The target is a DUF967 domain protein from Agaricineae: MSAFPPIEVLAKEPQTLVFQSFTADSAWILGGILRQLSLEHPQPVAIRITHANGQVLFSTYTRPGTNPDSESWIARKTASVFRWGTSTLHLGQKLREKGHKGDRLSETMVIDDSKYACHGGGFPIKVQGVEGVVAVAVISGLAQTEDHAIVVEGIKKYLREVEKREI

We start from this antibody Fv, with each chain numbered sequentially: VH: QVQLQQSGAELMKPGASVKISCKATGYTFKFSRTEWVKQRPGHGLEWIGEILHLKDKTHYNEKFKGKATFTADKSSNTAYMQLSSLTSEDSAVYYCARIDLTTVLGMGYWGQGTSVTVSS VL: DIKMTQSPSSMYASLGERVTITCKASQDIGKDLNWFQQKPGKSPKTLIYRASRLKDGVPSRFSGSGSGQDYSLTISSLEYEDMGIYYCLQDYTLPLTFGSGTKLEIK

In silico complex, binder last:
Amino acid sequence: MSAFPPIEVLAKEPQTLVFQSFTADSAWILGGILRQLSLEHPQPVAIRITHANGQVLFSTYTRPGTNPDSESWIARKTASVFRWGTSTLHLGQKLREKGHKGDRLSETMVIDDSKYACHGGGFPIKVQGVEGVVAVAVISGLAQTEDHAIVVEGIKKYLREVEKREI
Amino acid sequence: QVQLQQSGAELMKPGASVKISCKATGYTFKFSRTEWVKQRPGHGLEWIGEILHLKDKTHYNEKFKGKATFTADKSSNTAYMQLSSLTSEDSAVYYCARIDLTTVLGMGYWGQGTSVTVSS
Amino acid sequence: DIKMTQSPSSMYASLGERVTITCKASQDIGKDLNWFQQKPGKSPKTLIYRASRLKDGVPSRFSGSGSGQDYSLTISSLEYEDMGIYYCLQDYTLPLTFGSGTKLEIK
Repeated sequence: MSAFPPIEVLAKEPQTLVFQSFTADSAWILGGILRQLSLEHPQPVAIRITHANGQVLFSTYTRPGTNPDSESWIARKTASVFRWGTSTLHLGQKLREKGHKGDRLSETMVIDDSKYACHGGGFPIKVQGVEGVVAVAVISGLAQTEDHAIVVEGIKKYLREVEKREI
Repeated sequence: QVQLQQSGAELMKPGASVKISCKATGYTFKFSRTEWVKQRPGHGLEWIGEILHLKDKTHYNEKFKGKATFTADKSSNTAYMQLSSLTSEDSAVYYCARIDLTTVLGMGYWGQGTSVTVSS
Repeated sequence: DIKMTQSPSSMYASLGERVTITCKASQDIGKDLNWFQQKPGKSPKTLIYRASRLKDGVPSRFSGSGSGQDYSLTISSLEYEDMGIYYCLQDYTLPLTFGSGTKLEIK
């Protein structure tokens, strides 16, 4: 079992991993990078990028052997990120820091657990100078720390390859 | 299947300019980057620079600033490198290489090379 | 600039022998390391990307490993067609930099 990242690291990631712009072309490139990183794992992985207006900008499954429960995980992770503006792993770690199991947001809130998740793999796409979450990237199908690591690594790779590539 | 086809060999005089083309087929040209590489006999491989096709953003190795200029034509899926003020030091084989940002995370495809010979 | 130190510069090996070529980067390059093979008169051919990912169509006797600053390419059992010059390349940061090459010959 992988150890959970420190909560301070998780809190900072959405504030530091900020895009200069995010278009359908950005989602296509980011989705491709996420797929390539996910293929380093033998398990099937679901990948989804959803715009704040509800449009699906990218969606795939990397390997056979998924089932419709993947769609429920994607929807719940997506909803949590849009609602709280941070990664789903960060949400779970907040619960664990307070001594809870970190499996359900209802551990500390009056909330419908069928609509939200606090398992790693959901991450906000934020754009410089734009209020709120523009889109959400979701990885689902591995251990939650691995799902989270893939989405963060993919965003870092995108930013380095497309936006922050300088001599 | 991705293929990169470069323009043919060039015999040039000192002081002239040459423009090398690199045409891609099988494509995601828009979502890729073209790298340019120089190889002289006995000198290995040397990175000249690149162009990111999504934004037409260029980066040049400091050694080649003022020597090389990159452009692209998205409608023909062709990247170009112009070498100016040619000297004998520019005699080499020049390669284009393509990185598809969506399917290959490394330098995945190479053109066949273009030989440039500069003689007085 | 990241310096790539490739070793050895040349080597002879016998058919069937296990061959290892190394590259050391002057800083951590996050596994953004590629390996190429170049045969005389031909363009480079990609073998490995992201340190350990085998390019489609490359024989399984080739493998790559490493992280941080230290990377290697291994040929598990040398075949005659493997003669050529091998280069590493880091694509972590600009300028992109190649190793100086390793010439591999069959004795």

All structures and binding effects here are model predictions, not experimental findings.

## Trial 1

We begin with leucine in place of heavy Lys55, tryptophan in place of heavy Thr102 and tyrosine in place of light Arg53. The lysine grazes target Val162, and the threonine, in CDR-H3, rests on target Trp28 and Ile29. The arginine hydrogen-bonds to target Gln36 and forms a salt bridge with Glu40.

Predicted affinity falls sharply, and we keep the starting design as the parent sequence. The antibody cannot be placed reliably, so crowding by the tryptophan is only a guess.

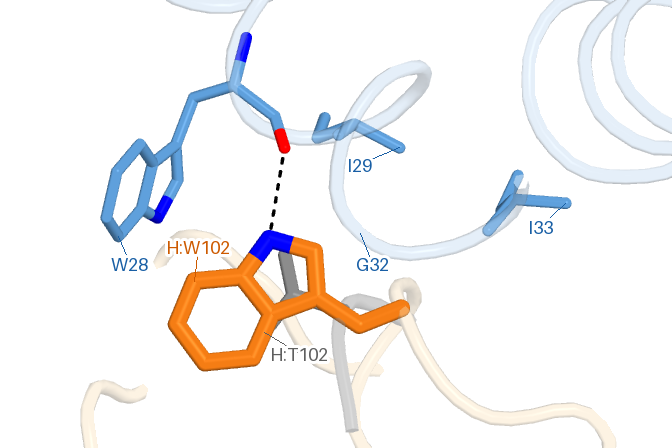
Tryptophan (orange, new) in place of heavy Thr102 (gray, old), with target Trp28, Ile29 and Ile33 in blue. Each close-up shows one of several predicted models, with close polar atoms joined by dashes; the text follows the consensus of the predictions, so the two can differ.

## Trial 2

Next come tryptophan in place of heavy Phe31, methionine in place of heavy Arg33 and asparagine in place of light Tyr49. In CDR-H1, the phenylalanine covers target Asp25, Trp28 and Ile29, and the arginine pairs with target Glu161. The framework tyrosine brushes target Gln36.

Computed binding goes down. The tryptophan misses target Trp28, and methionine touches Glu161 without a charge to offer. Either loss could be responsible.

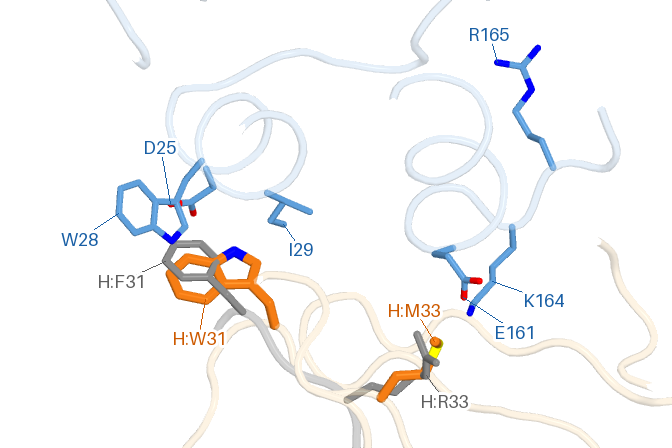
Tryptophan in place of heavy Phe31 and methionine in place of heavy Arg33, with target Asp25, Trp28, Ile29 and Glu161.

## Trial 3

Now take serine in place of both heavy Lys30 and light Tyr49, and valine in place of light Leu96. The lysine forms a salt bridge with target Asp25, while the other two just reach target Gln36 and Arg165, respectively.

This is a poorer predicted binder. None of the smaller residues keeps a steady contact, and the missing salt bridge seems the likeliest cost.

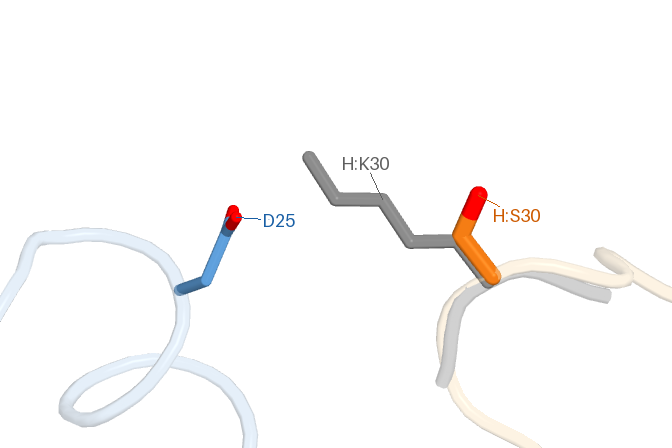
Serine in place of heavy Lys30, with target Asp25.

## Trial 4

We put isoleucine in place of heavy Leu52, lysine in place of heavy His59 and tyrosine in place of light Arg53. In CDR-H2, the leucine skims target Glu161 and Val162, and the histidine contacts target Arg165 and Ile167. The arginine holds target Gln36 and Glu40.

Predicted binding is essentially unchanged, so the parent sequence stays. Both new heavy residues lie against target Lys164, and the tyrosine hydrogen-bonds to Glu40. These contacts may offset those given up.

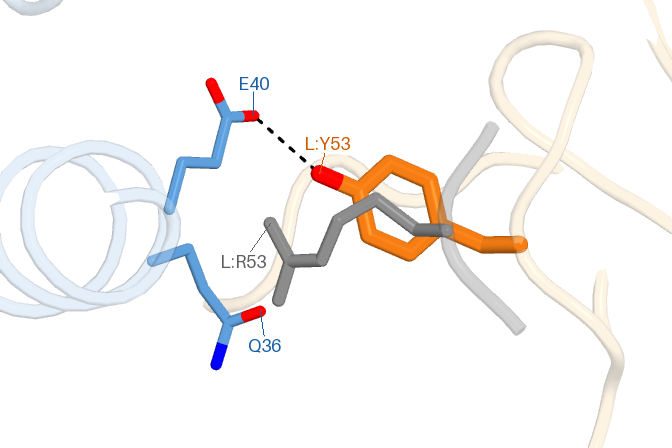
Tyrosine in place of light Arg53, with target Gln36 and Glu40.

## Trial 5

The heavy chain gets tyrosine in place of Lys30, methionine in place of Phe31 and leucine in place of Lys55. The first two original residues engage the target's Asp25, Trp28 and Ile29 patch, and the third grazes target Val162.

The predicted loss is large. Methionine still covers the patch and leucine remains peripheral, but tyrosine hardly reaches target Asp25. As in trial 3, suspicion falls on the broken salt bridge, though no variant isolates it.

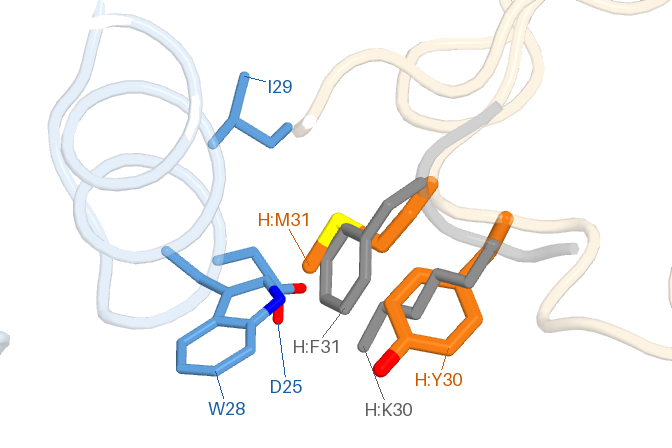
Tyrosine in place of heavy Lys30 and methionine in place of heavy Phe31, with target Asp25, Trp28 and Ile29.

## Trial 6

Isoleucine in place of heavy Leu52 returns, with serine in place of heavy Thr103. The leucine lightly touches target Glu161 and Val162, and the threonine's backbone hydrogen-bonds to target Gln36.

Predicted affinity rises, and both substitutions enter the parent sequence. Isoleucine meets target Lys164, serine only skims target Gln36, and heavy Val104 now settles against that glutamine. Better packing may explain the gain, but the isoleucine was also in the neutral trial 4, so we cannot credit it alone.

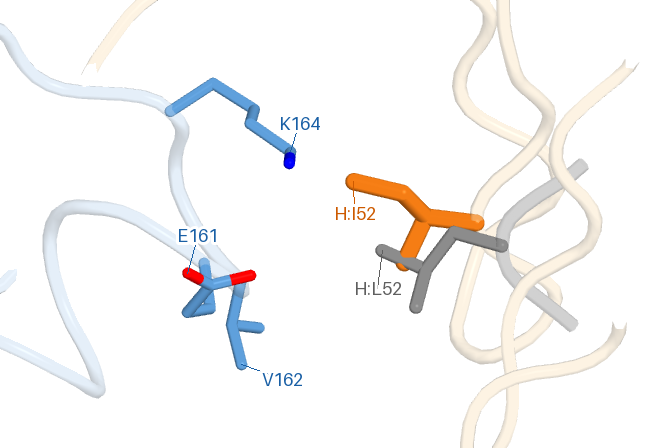
Isoleucine in place of heavy Leu52, with target Glu161, Val162 and Lys164.

## Trial 7

Consider valine in place of heavy Leu101, asparagine in place of heavy Thr102 and tyrosine in place of light Asp32. Both heavy residues touch target Ile29, and the threonine also contacts Trp28 and the Ile33 backbone. The aspartate pairs with target Lys157.

Predicted binding is reduced. Valine keeps its contact, but asparagine loses target Trp28 and the backbone hydrogen bond. Tyrosine trades the salt bridge for packing and a hydrogen bond to target Glu153, possibly a poor exchange.

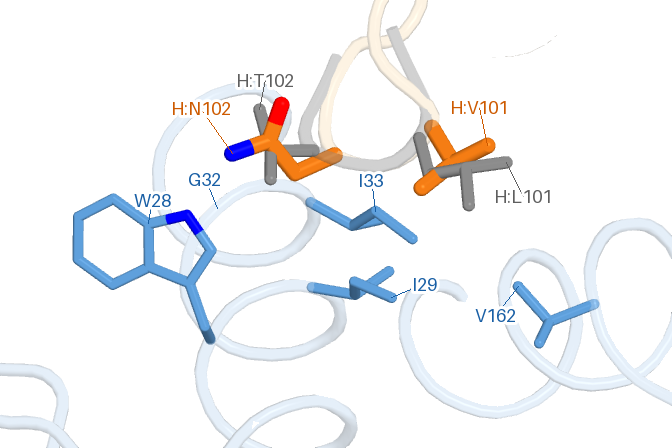
Valine in place of heavy Leu101 and asparagine in place of heavy Thr102, with target Trp28, Ile29, Gly32 and Ile33.

## Trial 8

Here we have threonine in place of heavy Ile99 and, in CDR-L3, tyrosine in place of both light Asp91 and Leu96. The aspartate sits near the similarly charged target Glu161; the others make no lasting contact.

We get a better predicted binder, which becomes the parent sequence. Both tyrosines lightly touch the target around Glu161, while the threonine stays out of contact. Relief of charge repulsion is a plausible reason, as is a new salt bridge from light Lys31 to target Glu40.

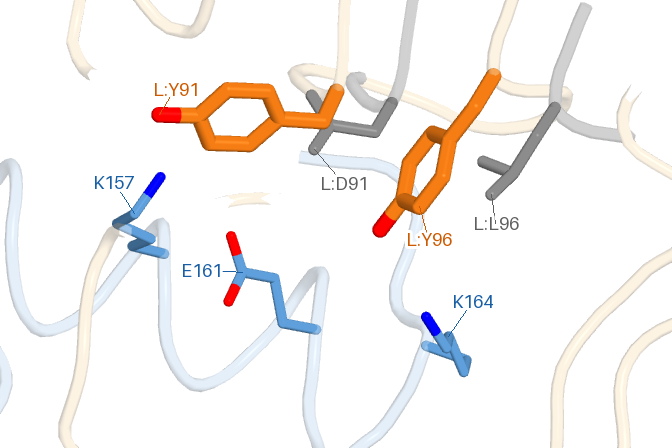
Tyrosine in place of light Asp91 and Leu96, with target Lys157, Glu161 and Lys164.

## Trial 9

Now try lysine in place of heavy Arg33, glycine in place of heavy Leu105 and arginine in place of light Tyr92. The original arginine pairs with target Glu161, the leucine has no steady partner, and the tyrosine leans on target Arg160.

Computed binding goes up, and we carry all three forward. Lysine preserves the salt bridge, and glycine makes no steady contact. Light Arg92 gains a salt bridge to target Glu153, which may outweigh its closeness to the positive Arg160.

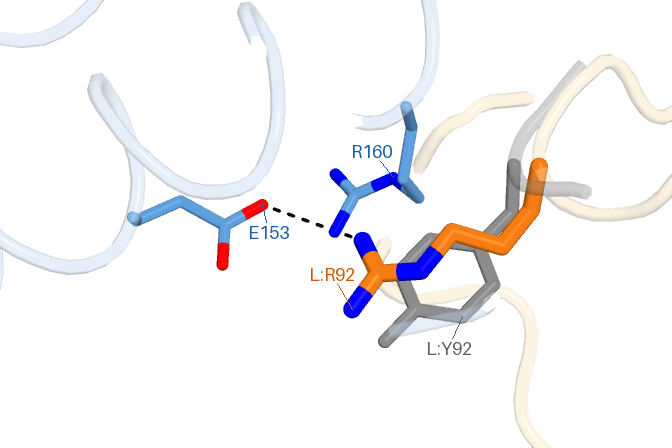
Arginine in place of light Tyr92, with target Glu153 and Arg160.

## Trial 10

This trial has histidine in place of both heavy Phe31 and light Tyr96, and aspartate in place of light Arg92. The phenylalanine covers the target's Trp28 patch, the tyrosine now hydrogen-bonds to target Lys164, and the arginine pairs with target Glu153.

The result is a predicted loss. Heavy His31 keeps the packing and adds a hydrogen bond to target Asp25. Both light positions lose their partners, which probably matters more.

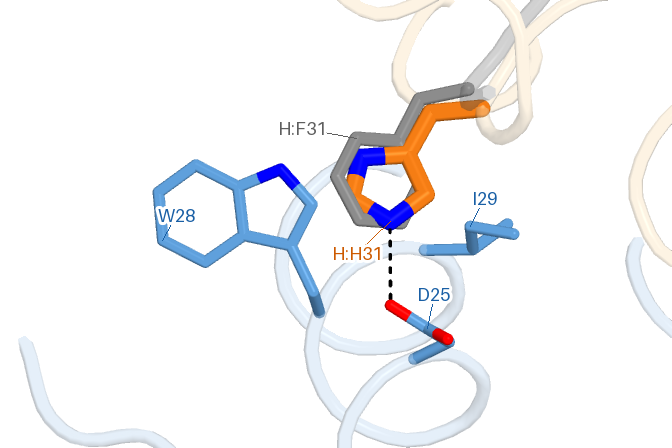
Histidine in place of heavy Phe31, with target Asp25, Trp28 and Ile29.

## Trial 11

We turn to leucine in place of heavy Glu50 and alanine in place of heavy Leu101. The glutamate forms a salt bridge with target Lys164, and the original leucine rests on target Ile29.

Predicted affinity falls. Alanine still reaches that isoleucine, but heavy Leu50 finds no steady partner. The lost charge pair and a smaller hydrophobic surface may both contribute.

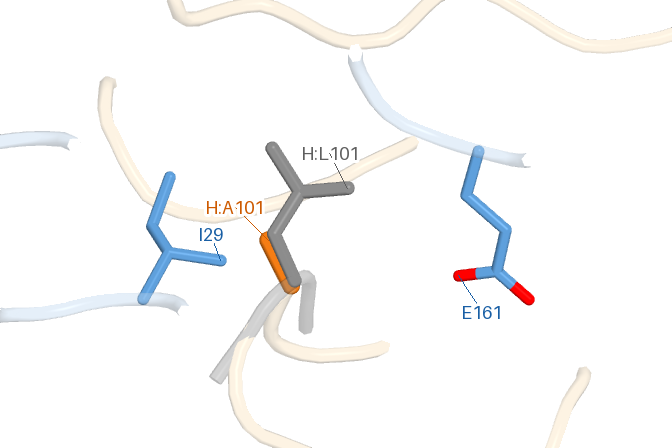
Alanine in place of heavy Leu101, with target Ile29 and Glu161.

## Trial 12

Leucine in place of heavy Glu50 appears again, with tyrosine in place of heavy Leu101 and leucine in place of heavy Thr102. The glutamate holds target Lys164, while the CDR-H3 pair contacts target Trp28, Ile29 and the Ile33 backbone.

Computed binding goes down steeply. Heavy Leu50 and Tyr101 both reach target Glu161, but the salt bridge is gone, and heavy Leu102 retains only target Trp28. Losing the backbone hydrogen bond may help explain the larger drop than in trial 11.

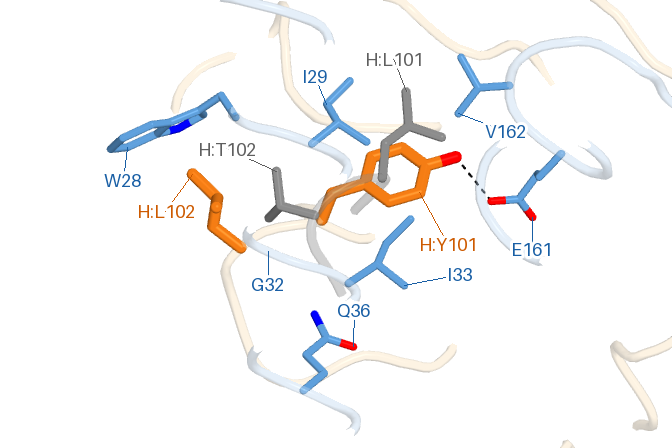
Tyrosine in place of heavy Leu101 and leucine in place of heavy Thr102, with target Trp28, Ile29, Ile33 and Glu161.

## Trial 13

The heavy chain takes arginine in place of Lys57, tryptophan in place of Leu101 and proline in place of Val104. The lysine hydrogen-bonds to the target's Glu163 backbone, the leucine touches target Ile29, and the valine meets target Gln36, Leu37 and Lys157.

This variant is a poorer predicted binder. Arginine and tryptophan make broader contacts, but proline keeps only target Gln36. Heavy Lys33 also loses its salt bridge and heavy Thr102 its backbone hydrogen bond, suggesting that bulk or rigidity unsettles the fit.

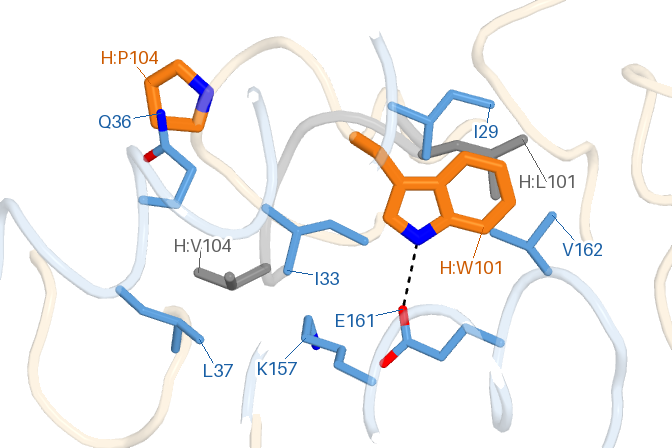
Tryptophan in place of heavy Leu101 and proline in place of heavy Val104, with target Ile29, Ile33, Gln36 and Glu161.

## Trial 14

Next are arginine in place of heavy Lys33, lysine in place of light Arg50 and phenylalanine in place of light Leu94. The original basic residues pair with target Glu161 and Glu40, respectively, and the leucine brushes target Lys164.

Predicted binding is reduced. Heavy Arg33 keeps its salt bridge and phenylalanine lies against target Lys164, but light Lys50 scarcely reaches Glu40. Lysine's shorter reach may be the problem, although light Asp32 and Tyr96 also lose polar contacts.

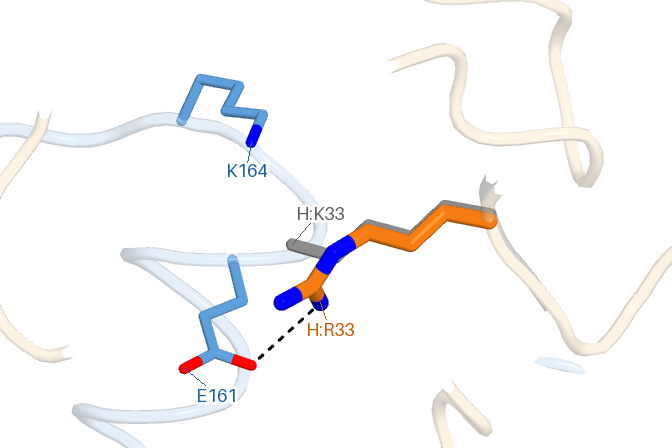
Arginine in place of heavy Lys33, with target Glu161 and Lys164.

## Trial 15

The light chain receives lysine in place of Arg53, phenylalanine in place of Leu94 and methionine in place of Tyr96. The arginine hydrogen-bonds to target Gln36, and the tyrosine to target Lys164, which the leucine grazes.

Computed binding holds about level, and the parent sequence stays. Lysine adds a salt bridge to target Glu40 and phenylalanine meets target Lys164, perhaps balancing the hydrogen bond lost with methionine.

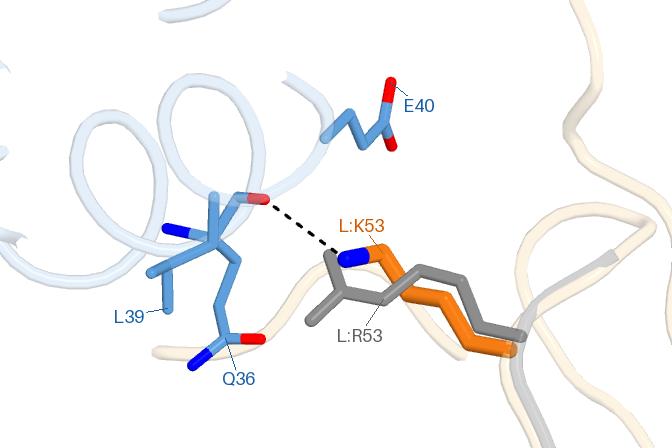
Lysine in place of light Arg53, with target Gln36, Leu39 and Glu40.

## Trial 16

Take asparagine in place of heavy Ile52, threonine in place of heavy Ser103 and tyrosine in place of light Arg92. The isoleucine rests on target Lys164, the serine skims the target around Gln36, and the arginine pairs with target Glu153.

Predicted affinity falls. Threonine sits against target Gln36, but asparagine leaves Lys164 and tyrosine keeps only Arg160. The lost packing and salt bridge are the likely costs.

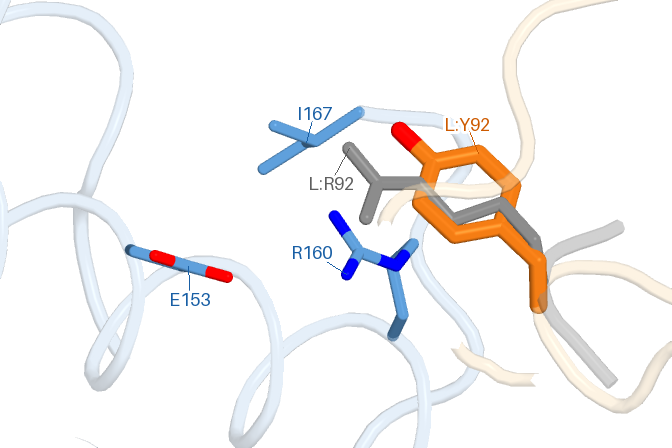
Tyrosine in place of light Arg92, with target Glu153 and Arg160.

## What the predictions favor

The best design comes from trial 9 and includes the substitutions from trials 6 and 8. It is a far better predicted binder than the start, with a confidently modelled interface.

Its sequence is: VH: QVQLQQSGAELMKPGASVKISCKATGYTFKFSKTEWVKQRPGHGLEWIGEIIHLKDKTHYNEKFKGKATFTADKSSNTAYMQLSSLTSEDSAVYYCARTDLTSVGGMGYWGQGTSVTVSS VL: DIKMTQSPSSMYASLGERVTITCKASQDIGKDLNWFQQKPGKSPKTLIYRASRLKDGVPSRFSGSGSGQDYSLTISSLEYEDMGIYYCLQYRTLPYTFGSGTKLEIK

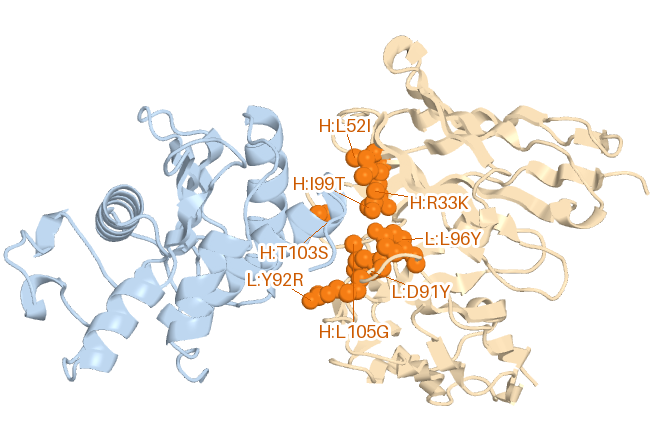
The final complex, with the target pale blue, the binder pale orange and side chains that differ from the start as orange spheres.

So what does this target want? Substitutions came in groups, so these lessons are inferences. Around target Trp28, Ile29 and Leu37, the predictions favor the aromatic heavy Phe31 and the moderately sized heavy Leu101, Thr102 and Val104, with the threonine's backbone bonded to target Ile33.

Elsewhere they favor complementary charges. Heavy Lys30, Lys33 and Glu50 face target Asp25, Glu161 and Lys164, while light Asp32, Arg50 and Arg92 face target Lys157, Glu40 and Glu153. Target Lys164 also takes packing from heavy Ile52 and a hydrogen bond from light Tyr96.

The predictions argue against bulky replacements at heavy 101 and 102, an acid at light 91 beside target Glu161, and giving up those salt bridges for extra packing.